# Mutating a nanobody against a Nocardia GFA family protein

The surface covered by the nanobody was a patchwork of loops, strands and a short helical stretch, with aromatic and aliphatic side chains set among charged ones. It belonged to a GFA family protein from Nocardia sp. NBC_01388.

Target sequence: MDGKFLSSVLGAQQLRSQVDGGCLCGNIRFSATGAPDFPHLCSCEHCQRLSGAPVMSWVSFPSEGFEWTGPGGEPTWFETFPQICRGFCPSCGSTMASKGDEEGLVGVTMMSLDDHTSLVPERQSFRPNAVPWLPIVGAQD

Starting nanobody: QVQLVESGGGLVQAGGSLRLSCAASGSIYEIAERGWYRQAPGKQRELVAAIYYDGKTDYADSVKGRFTLSRDNAKNTVYLQMNSLKPEDTAVYYCNVEGLRSYWGQGTQVTVSS

Predicted starting complex, target first:
């Protein structure tokens, strides 16, 4: 057990950061082995219109170690700014990804993760677009 | 990979002015939110001013009319012009860039003596 534990710890450290997620219907799925970064909410107009909700929730992963693993391959990409795209499942409409925002990163919607319970949004971006009837995450006063 | 360097802090008498600068190294996408936060001893970090991709700005009520945020995209720099400074403006000021990742500077101390 002790030798197995030491070997398991080294192997677990290499596999420890793998997370999986996908769209509602399962056509688009992903796997990420890098560490999650910057769980947050966004109230920009693009997020509001694309989701139909007052905020979207996001978390980023390094592009290295990120794979599209579902039968549908990559999501369909819609360009919202030059070079910046939002990814959605063409079968069920789930908006689930953003790319091009920063080289070396892929953003996914937190609710696309199979297990999102350990991720707590740190802040809300684009707060001037926030609706007045929903409290802003990370604001005090 | 973005690194942020603040400058322009210091000690100033009440009623005085300071201009903070935040130079960024690396690529910052146009849609990133850029701004300044501050933290006084024993208090939580609070927004001072932010500018967004659509040109909207957001100022804390306590600084409206006294502080002006501007940016120079050619120099990859944002500025905070702070006029009519008050002792309650004393804090460490942090610049911030947010997109899919959040980047913070190391902070620059502003001290306003009465």
């Amino acid at each position: 057990m002790d030798g197995k534990f030491l070997s398991s710890v080294l192997g677990a450290q290499q596999l420890r950061s793998q997370v999986d997620g996908g769209c509602l219907c399962g056509n688009i799925r992903f796997s990420a082995t890098g560490a999650p970064d910057f769980p947050h909410l966004c109230s920009c107009e693009h997020c509001q219109r694309l989701s139909g909700a007052p905020v979207m929730s996001w978390v980023s992963f390094p592009s290295e170690g990120f794979e599209w693993t579902g039968p549908g391959g990559e999501p369909t990409w819609f360009e919202t700014f030059p070079q910046i795209c939002r990814g959605f499942c063409p079968s069920c409409g789930s908006t689930m990804a953003s790319k091009g925002d920063e080289e070396g990163l892929v953003g996914v919607t937190m609710m696309s993760l199979d297990d999102h319970t350990s991720l707590v949004p740190e802040r809300q971006s684009f707060r001037p677009n926030a609706v007045p009837w929903l409290p802003i995450v990370g604001a005090q006063d | 990979q973005v690194q942020l360097v603040e400058s322009g802090g210091g000690l100033v008498q009440a009623g005085g002015s300071l201009r903070l600068s935040c130079a960024a190294s690396g690529s910052i996408y146009e849609i990133a939110e850029r701004g300044w936060y501050r933290q006084a001893p024993g208090k939580q970090r609070e927004l001072v001013a932010a500018i967004y991709y659509d040109g909207k700005t957001d100022y804390a009520d306590s600084v409206k009319g006294r502080f002006t945020l501007s940016r120079d995209n050619a120099k990859n720099t944002v500025y905070l012009q702070m006029n009519s400074l008050k002792p309650e403006d004393t804090a460490v000021y942090y610049c911030n860039v947010e997109g899919l990742r959040s980047y913070w500077g190391q902070g620059t101390q502003v001290t306003v003596s009465s």

All structures and binding outcomes here were computed, and none was measured experimentally. Numbering ran sequentially along each chain, with no antibody scheme. Each mutant was made from and compared with the reference, the best nanobody so far.

## E to M at position 33, K to S at 56, L to D at 100, R to K at 101

Carrying these four mutations, the modelled complex appeared far less stable than the reference. Originally, binder E33 and K56 hydrogen-bonded to the target's F126 backbone and N129, while binder L100 and R101 lay against target L105, with R101 also pairing with target D37. The mutant could not be placed reliably, and no single mutation could be blamed.

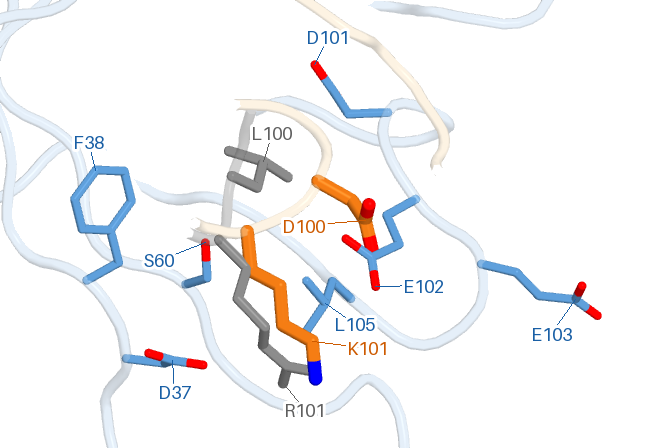
L to D at 100 and R to K at 101, overlaid on the reference pose near target D37, S60 and L105, with old side chains gray, new ones orange and target residues blue. The close-ups each come from a single predicted structure, whose polar contacts are dashed; the text goes by what most predictions agree on, which may be fewer bonds.

## L to R at position 100

With L to R at position 100, predicted binding weakened sharply. This CDR3 leucine had touched target L105 and hydrogen-bonded through its backbone to target S60. No dependable pose emerged for arginine, whose long, charged side chain plausibly suited this partly nonpolar spot poorly.

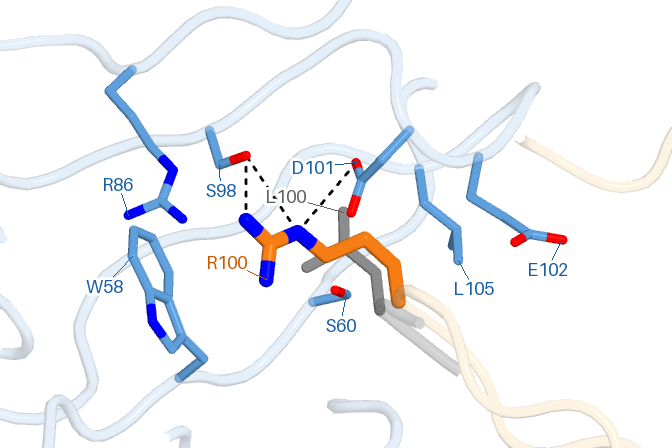
L to R at 100, with target W58, S60, R86 and L105.

## R to P at position 101

What R to P at position 101 did to predicted binding was reduce it greatly. Proline kept this CDR3 position against target L105 but lost the salt bridge to target D37. The pose shifted, giving binder E33 new contacts while binder Y29, L47 and K56 lost some. Both the missing charge and proline's constrained backbone may have contributed.

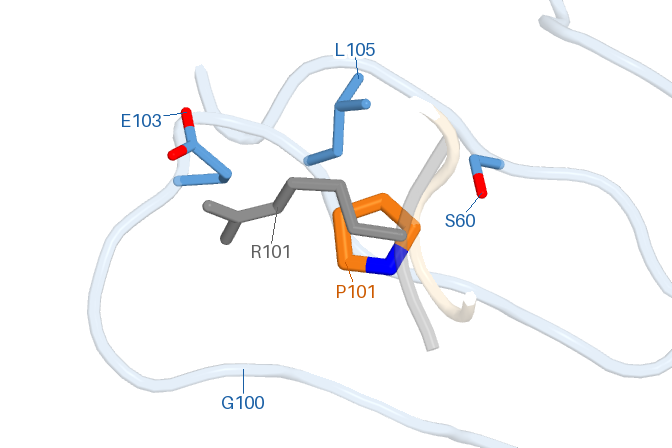
R to P at 101, with the old binder overlaid on the new pose near target S60, E103 and L105.

## L to D at position 100

Carrying L to D at position 100 alone, the modelled complex appeared far less stable than the reference, and its pose was uncertain. Aspartate removed the leucine's nonpolar surface and may have been repelled by target D101 and E102. This mutation could have accounted for the first mutant's loss, though that did not clear its companions.

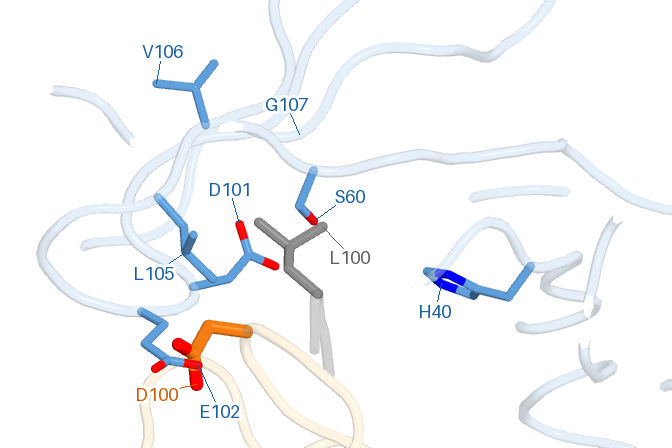
L to D at 100, overlaid on the reference pose near target S60, D101, E102 and L105.

## Y to F at position 29, Y to M at 53, K to P at 56, Y to K at 103

With these mutations across all three CDRs, predicted binding weakened greatly. Binder Y29 had rested on target G100 and D101, and binder Y53 on target F81 and F126. Binder K56 and Y103 had hydrogen-bonded to target N129 and E102. No trustworthy pose showed which of these contacts survived.

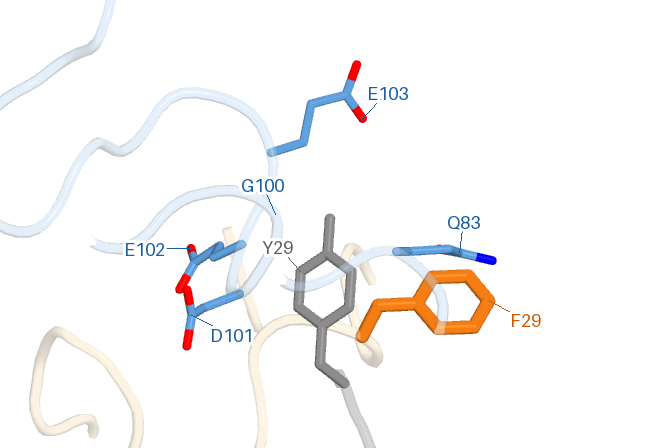
Y to F at 29, overlaid on the reference pose near target Q83, G100 and D101.

## Y to D at position 29, Y to Q at 52, E to P at 98, L to I at 100

The effect of this combination on predicted binding was a large reduction. Besides altering binder Y29 and L100, it removed a CDR2 ring from target F126 and P128, and a CDR3 glutamate from target F38, R123 and S125. The binding mode was unresolved, and isoleucine could not be judged separately.

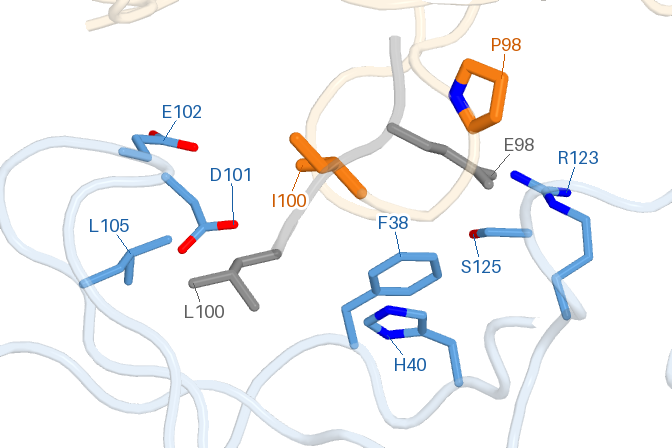
L to I at 100 and E to P at 98, overlaid on the reference pose near target F38, L105, R123 and S125.

## S to F at position 102

Carrying S to F at position 102, the modelled complex appeared about as stable as the reference. The CDR3 residue still touched target F38, but exchanged its hydrogen bond to target R123 for packing. Binder Y37 and W104 lost contact with that arginine, and binder L47 with target R127. Gains and losses seemed to cancel, and serine stayed.

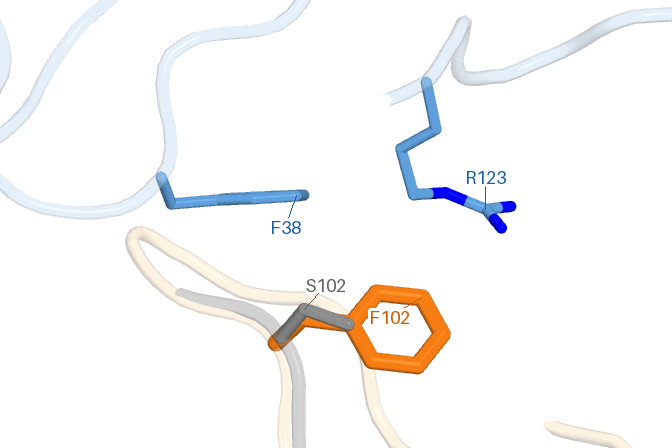
S to F at 102, with target F38 and R123.

## Y to I at position 52

With Y to I at position 52, predicted binding improved. The smaller CDR2 side chain still lay against target F126 and P128. Binder E33 gained packing against target S125 and F126, and binder E98 against target R123, although binder K56 and Y103 lost their hydrogen bonds. A compact hydrophobe may have let its neighbours settle closer. This mutant became the reference.

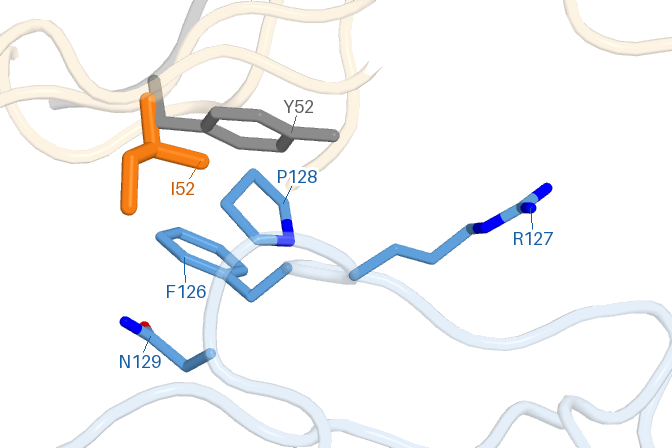
Y to I at 52, with target F126, R127, P128 and N129.

## R to M at position 101

What R to M at position 101 did to predicted binding was reduce it. Methionine preserved the contact with target L105 but could not pair with target D37. Binder Y53 and L100 lost some packing, while binder K56 regained its hydrogen bond. Together with the proline result, this suggested that the salt bridge mattered.

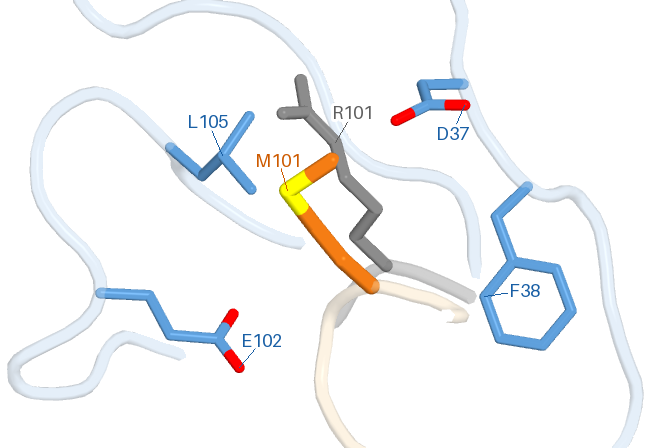
R to M at 101, with target D37, F38 and L105.

## G to F at position 99

Carrying G to F at position 99, the modelled complex appeared more stable than the reference. The CDR3 glycine had only grazed target F38 and H40, whereas phenylalanine reached target I84 and F126. Covering that hydrophobic patch apparently outweighed losses elsewhere, including binder E98's hydrogen bond to target S125. The mutation was carried forward.

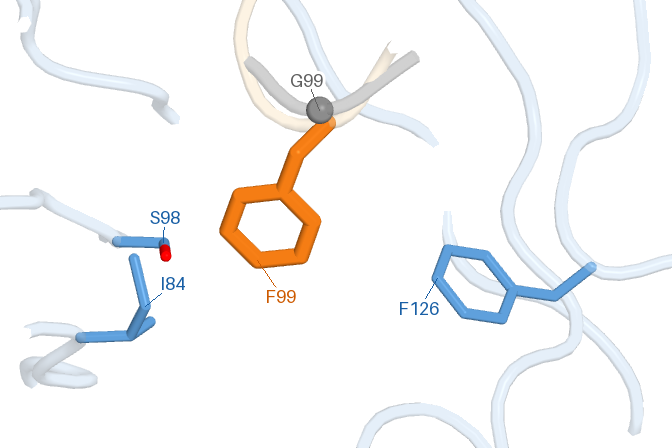
G to F at 99, with target I84, S98 and F126.

## A to S at position 32

With A to S at position 32, predicted binding held steady. Neither side chain at this CDR1 position made lasting contact with the target, which probably explained the tolerance. The reference kept alanine.

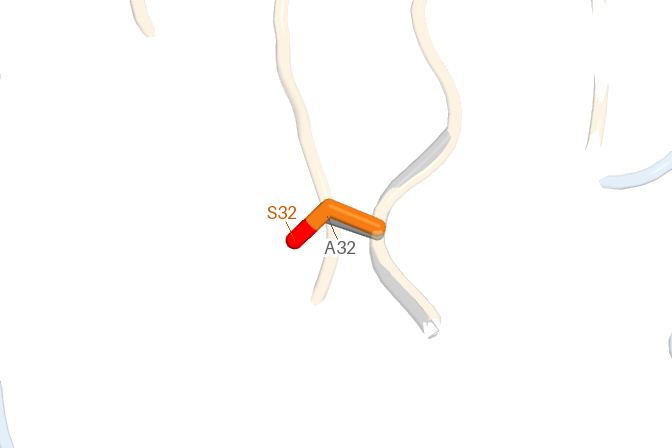
A to S at 32, with no target residue near enough to draw.

## L to W at position 100

The effect of L to W at position 100 was to reduce predicted binding. In the current reference, the leucine lay against target S98 and K99. Tryptophan kept those contacts and the backbone bond to target S60, reached target I84 and G100, and hydrogen-bonded to target S98. However, binder Y29 lost its hold on target Q83 and G100, suggesting that the large ring crowded a neighbour.

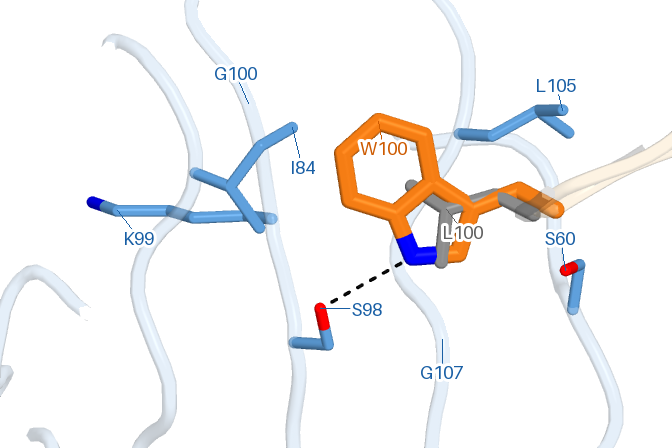
L to W at 100, with target S60, I84, S98, K99 and G100.

## L to E at position 100

Carrying L to E at position 100, the modelled complex appeared less stable than the reference. Glutamate hydrogen-bonded to target S98 but gave up the leucine's packing and the backbone bond to target S60. Binder Y29 and E30 also lost contacts, while binder K56 and F99 gained some. Charge again seemed a poor substitute for a nonpolar fit.

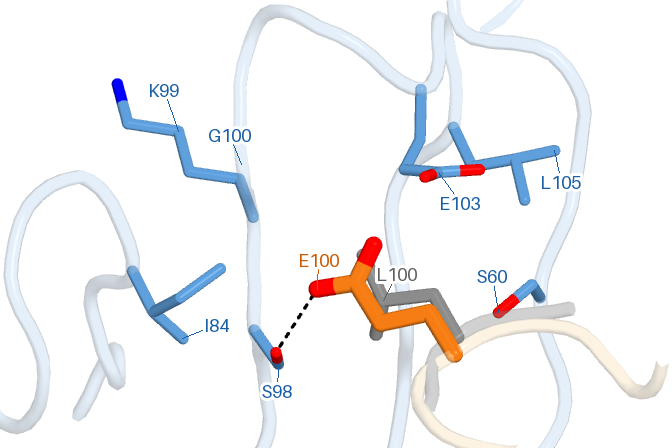
L to E at 100, with target S60, S98 and K99.

## S to G at position 27

With S to G at position 27, predicted binding was essentially unchanged. The CDR1 serine's hydrogen bond to target E102 disappeared, so it had probably contributed little. The mutation was not kept.

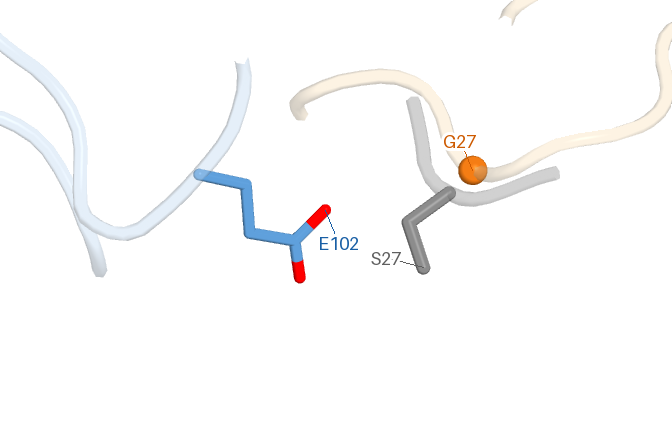
S to G at 27, with target E102.

## E to D at position 30, E to K at 33, D to Q at 58, N to G at 96

What these four mutations did to predicted binding was reduce it severely. Binder E30 had touched target F81, binder E33 had bonded to the target's F126 backbone, binder D58 had formed a salt bridge with target R127, and binder N96 had brushed target R123. None of the replacements held a contact, and binder I31, Y37 and L47 also lost packing. The charge reversal at 33 was a plausible cause, but was not tested alone.

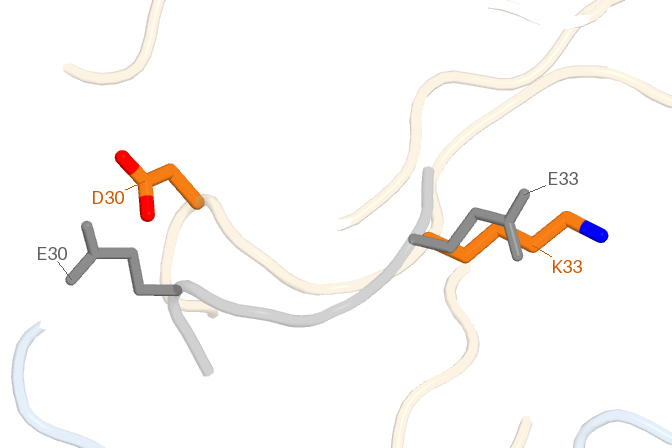
E to K at 33 and E to D at 30, with the old binder overlaid on the new pose and no target residue near enough to draw.

## A to S at position 32, G to D at 55, D to Y at 58, E to M at 98

Carrying these four mutations, the modelled complex appeared more stable than the reference. Binder Y58 in CDR2 lay against target R127 and P128, as aspartate had, and binder M98 in CDR3 kept target F38 and added target S125. Both positions gave up salt bridges, to target R127 and R123 respectively. Binder N96 now hydrogen-bonded to target R123, and binder I31 reached target I84.

Binder S32 and D55 made no persistent contact, and serine alone had been neutral. Better packing at 58 or 98 was therefore a reasonable guess, though neither was isolated. All four mutations entered the reference.

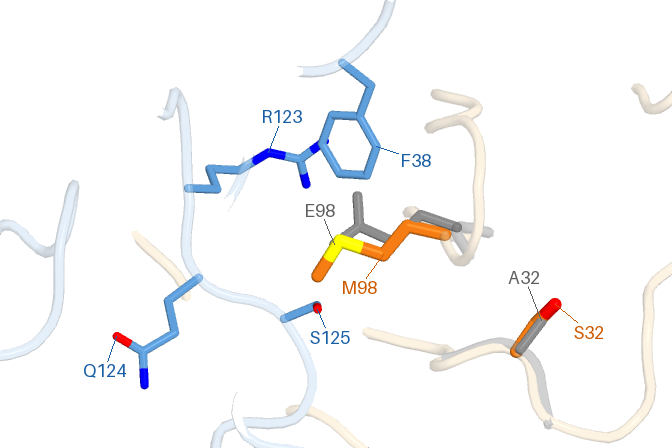
E to M at 98 and A to S at 32, with target F38, R123 and S125.

## E to W at position 30, I to N at 31, F to M at 99, S to D at 102

With these four mutations, predicted binding weakened sharply. Binder W30 and N31 still touched target F81, but positions 31 and 99 both let go of target I84 and F126, the methionine meeting target E102 instead. Binder D102 gained a salt bridge to target R123, while binder Y37, Y58 and L100 lost packing. Uncovering the hydrophobic patch was a likely cause, although the mutations could not be separated.

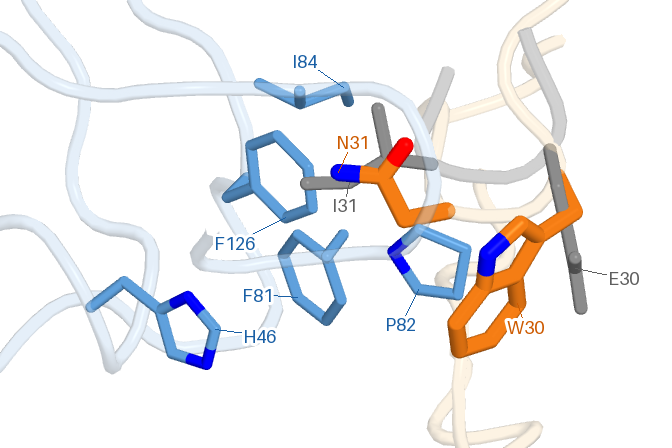
I to N at 31 and E to W at 30, with target F81, I84 and F126.

## The final design and the target's preferences

The best design combined Y to I at position 52 and G to F at 99 with A to S at 32, G to D at 55, D to Y at 58 and E to M at 98. Its predicted binding was far better than the starting nanobody's, and its interface was modelled with confidence.

Final nanobody: QVQLVESGGGLVQAGGSLRLSCAASGSIYEISERGWYRQAPGKQRELVAAIIYDDKTYYADSVKGRFTLSRDNAKNTVYLQMNSLKPEDTAVYYCNVMFLRSYWGQGTQVTVSS

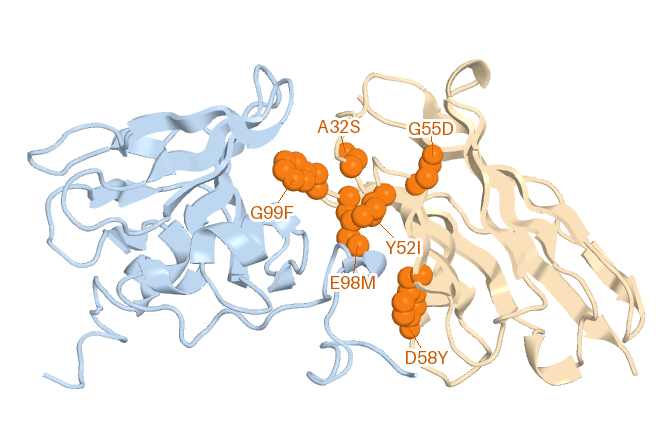
The whole final complex, with the target pale blue, the binder pale orange and side chains that differ from the start as orange spheres.

The predictions favored hydrophobic cover over target F81, I84, F126 and P128. Phenylalanine at binder position 99 and compact isoleucine at 52 each helped as single mutations, alongside the existing binder I31 and Y53. Tyrosine at 58 and methionine at 98 were favored only as part of a group.

In CDR3, the models preferred a medium-sized nonpolar leucine at 100, its backbone bonded to target S60, and arginine at 101 to pair with target D37. Every improved design also kept binder E33, which bonded to the target's F126 backbone. Binder positions 27, 32 and 102 tolerated the single changes tried. The predictions argued against charge or great bulk at 100, against removing the positive charge at 101, and against combinations that pulled binder positions 31 and 99 off the hydrophobic patch.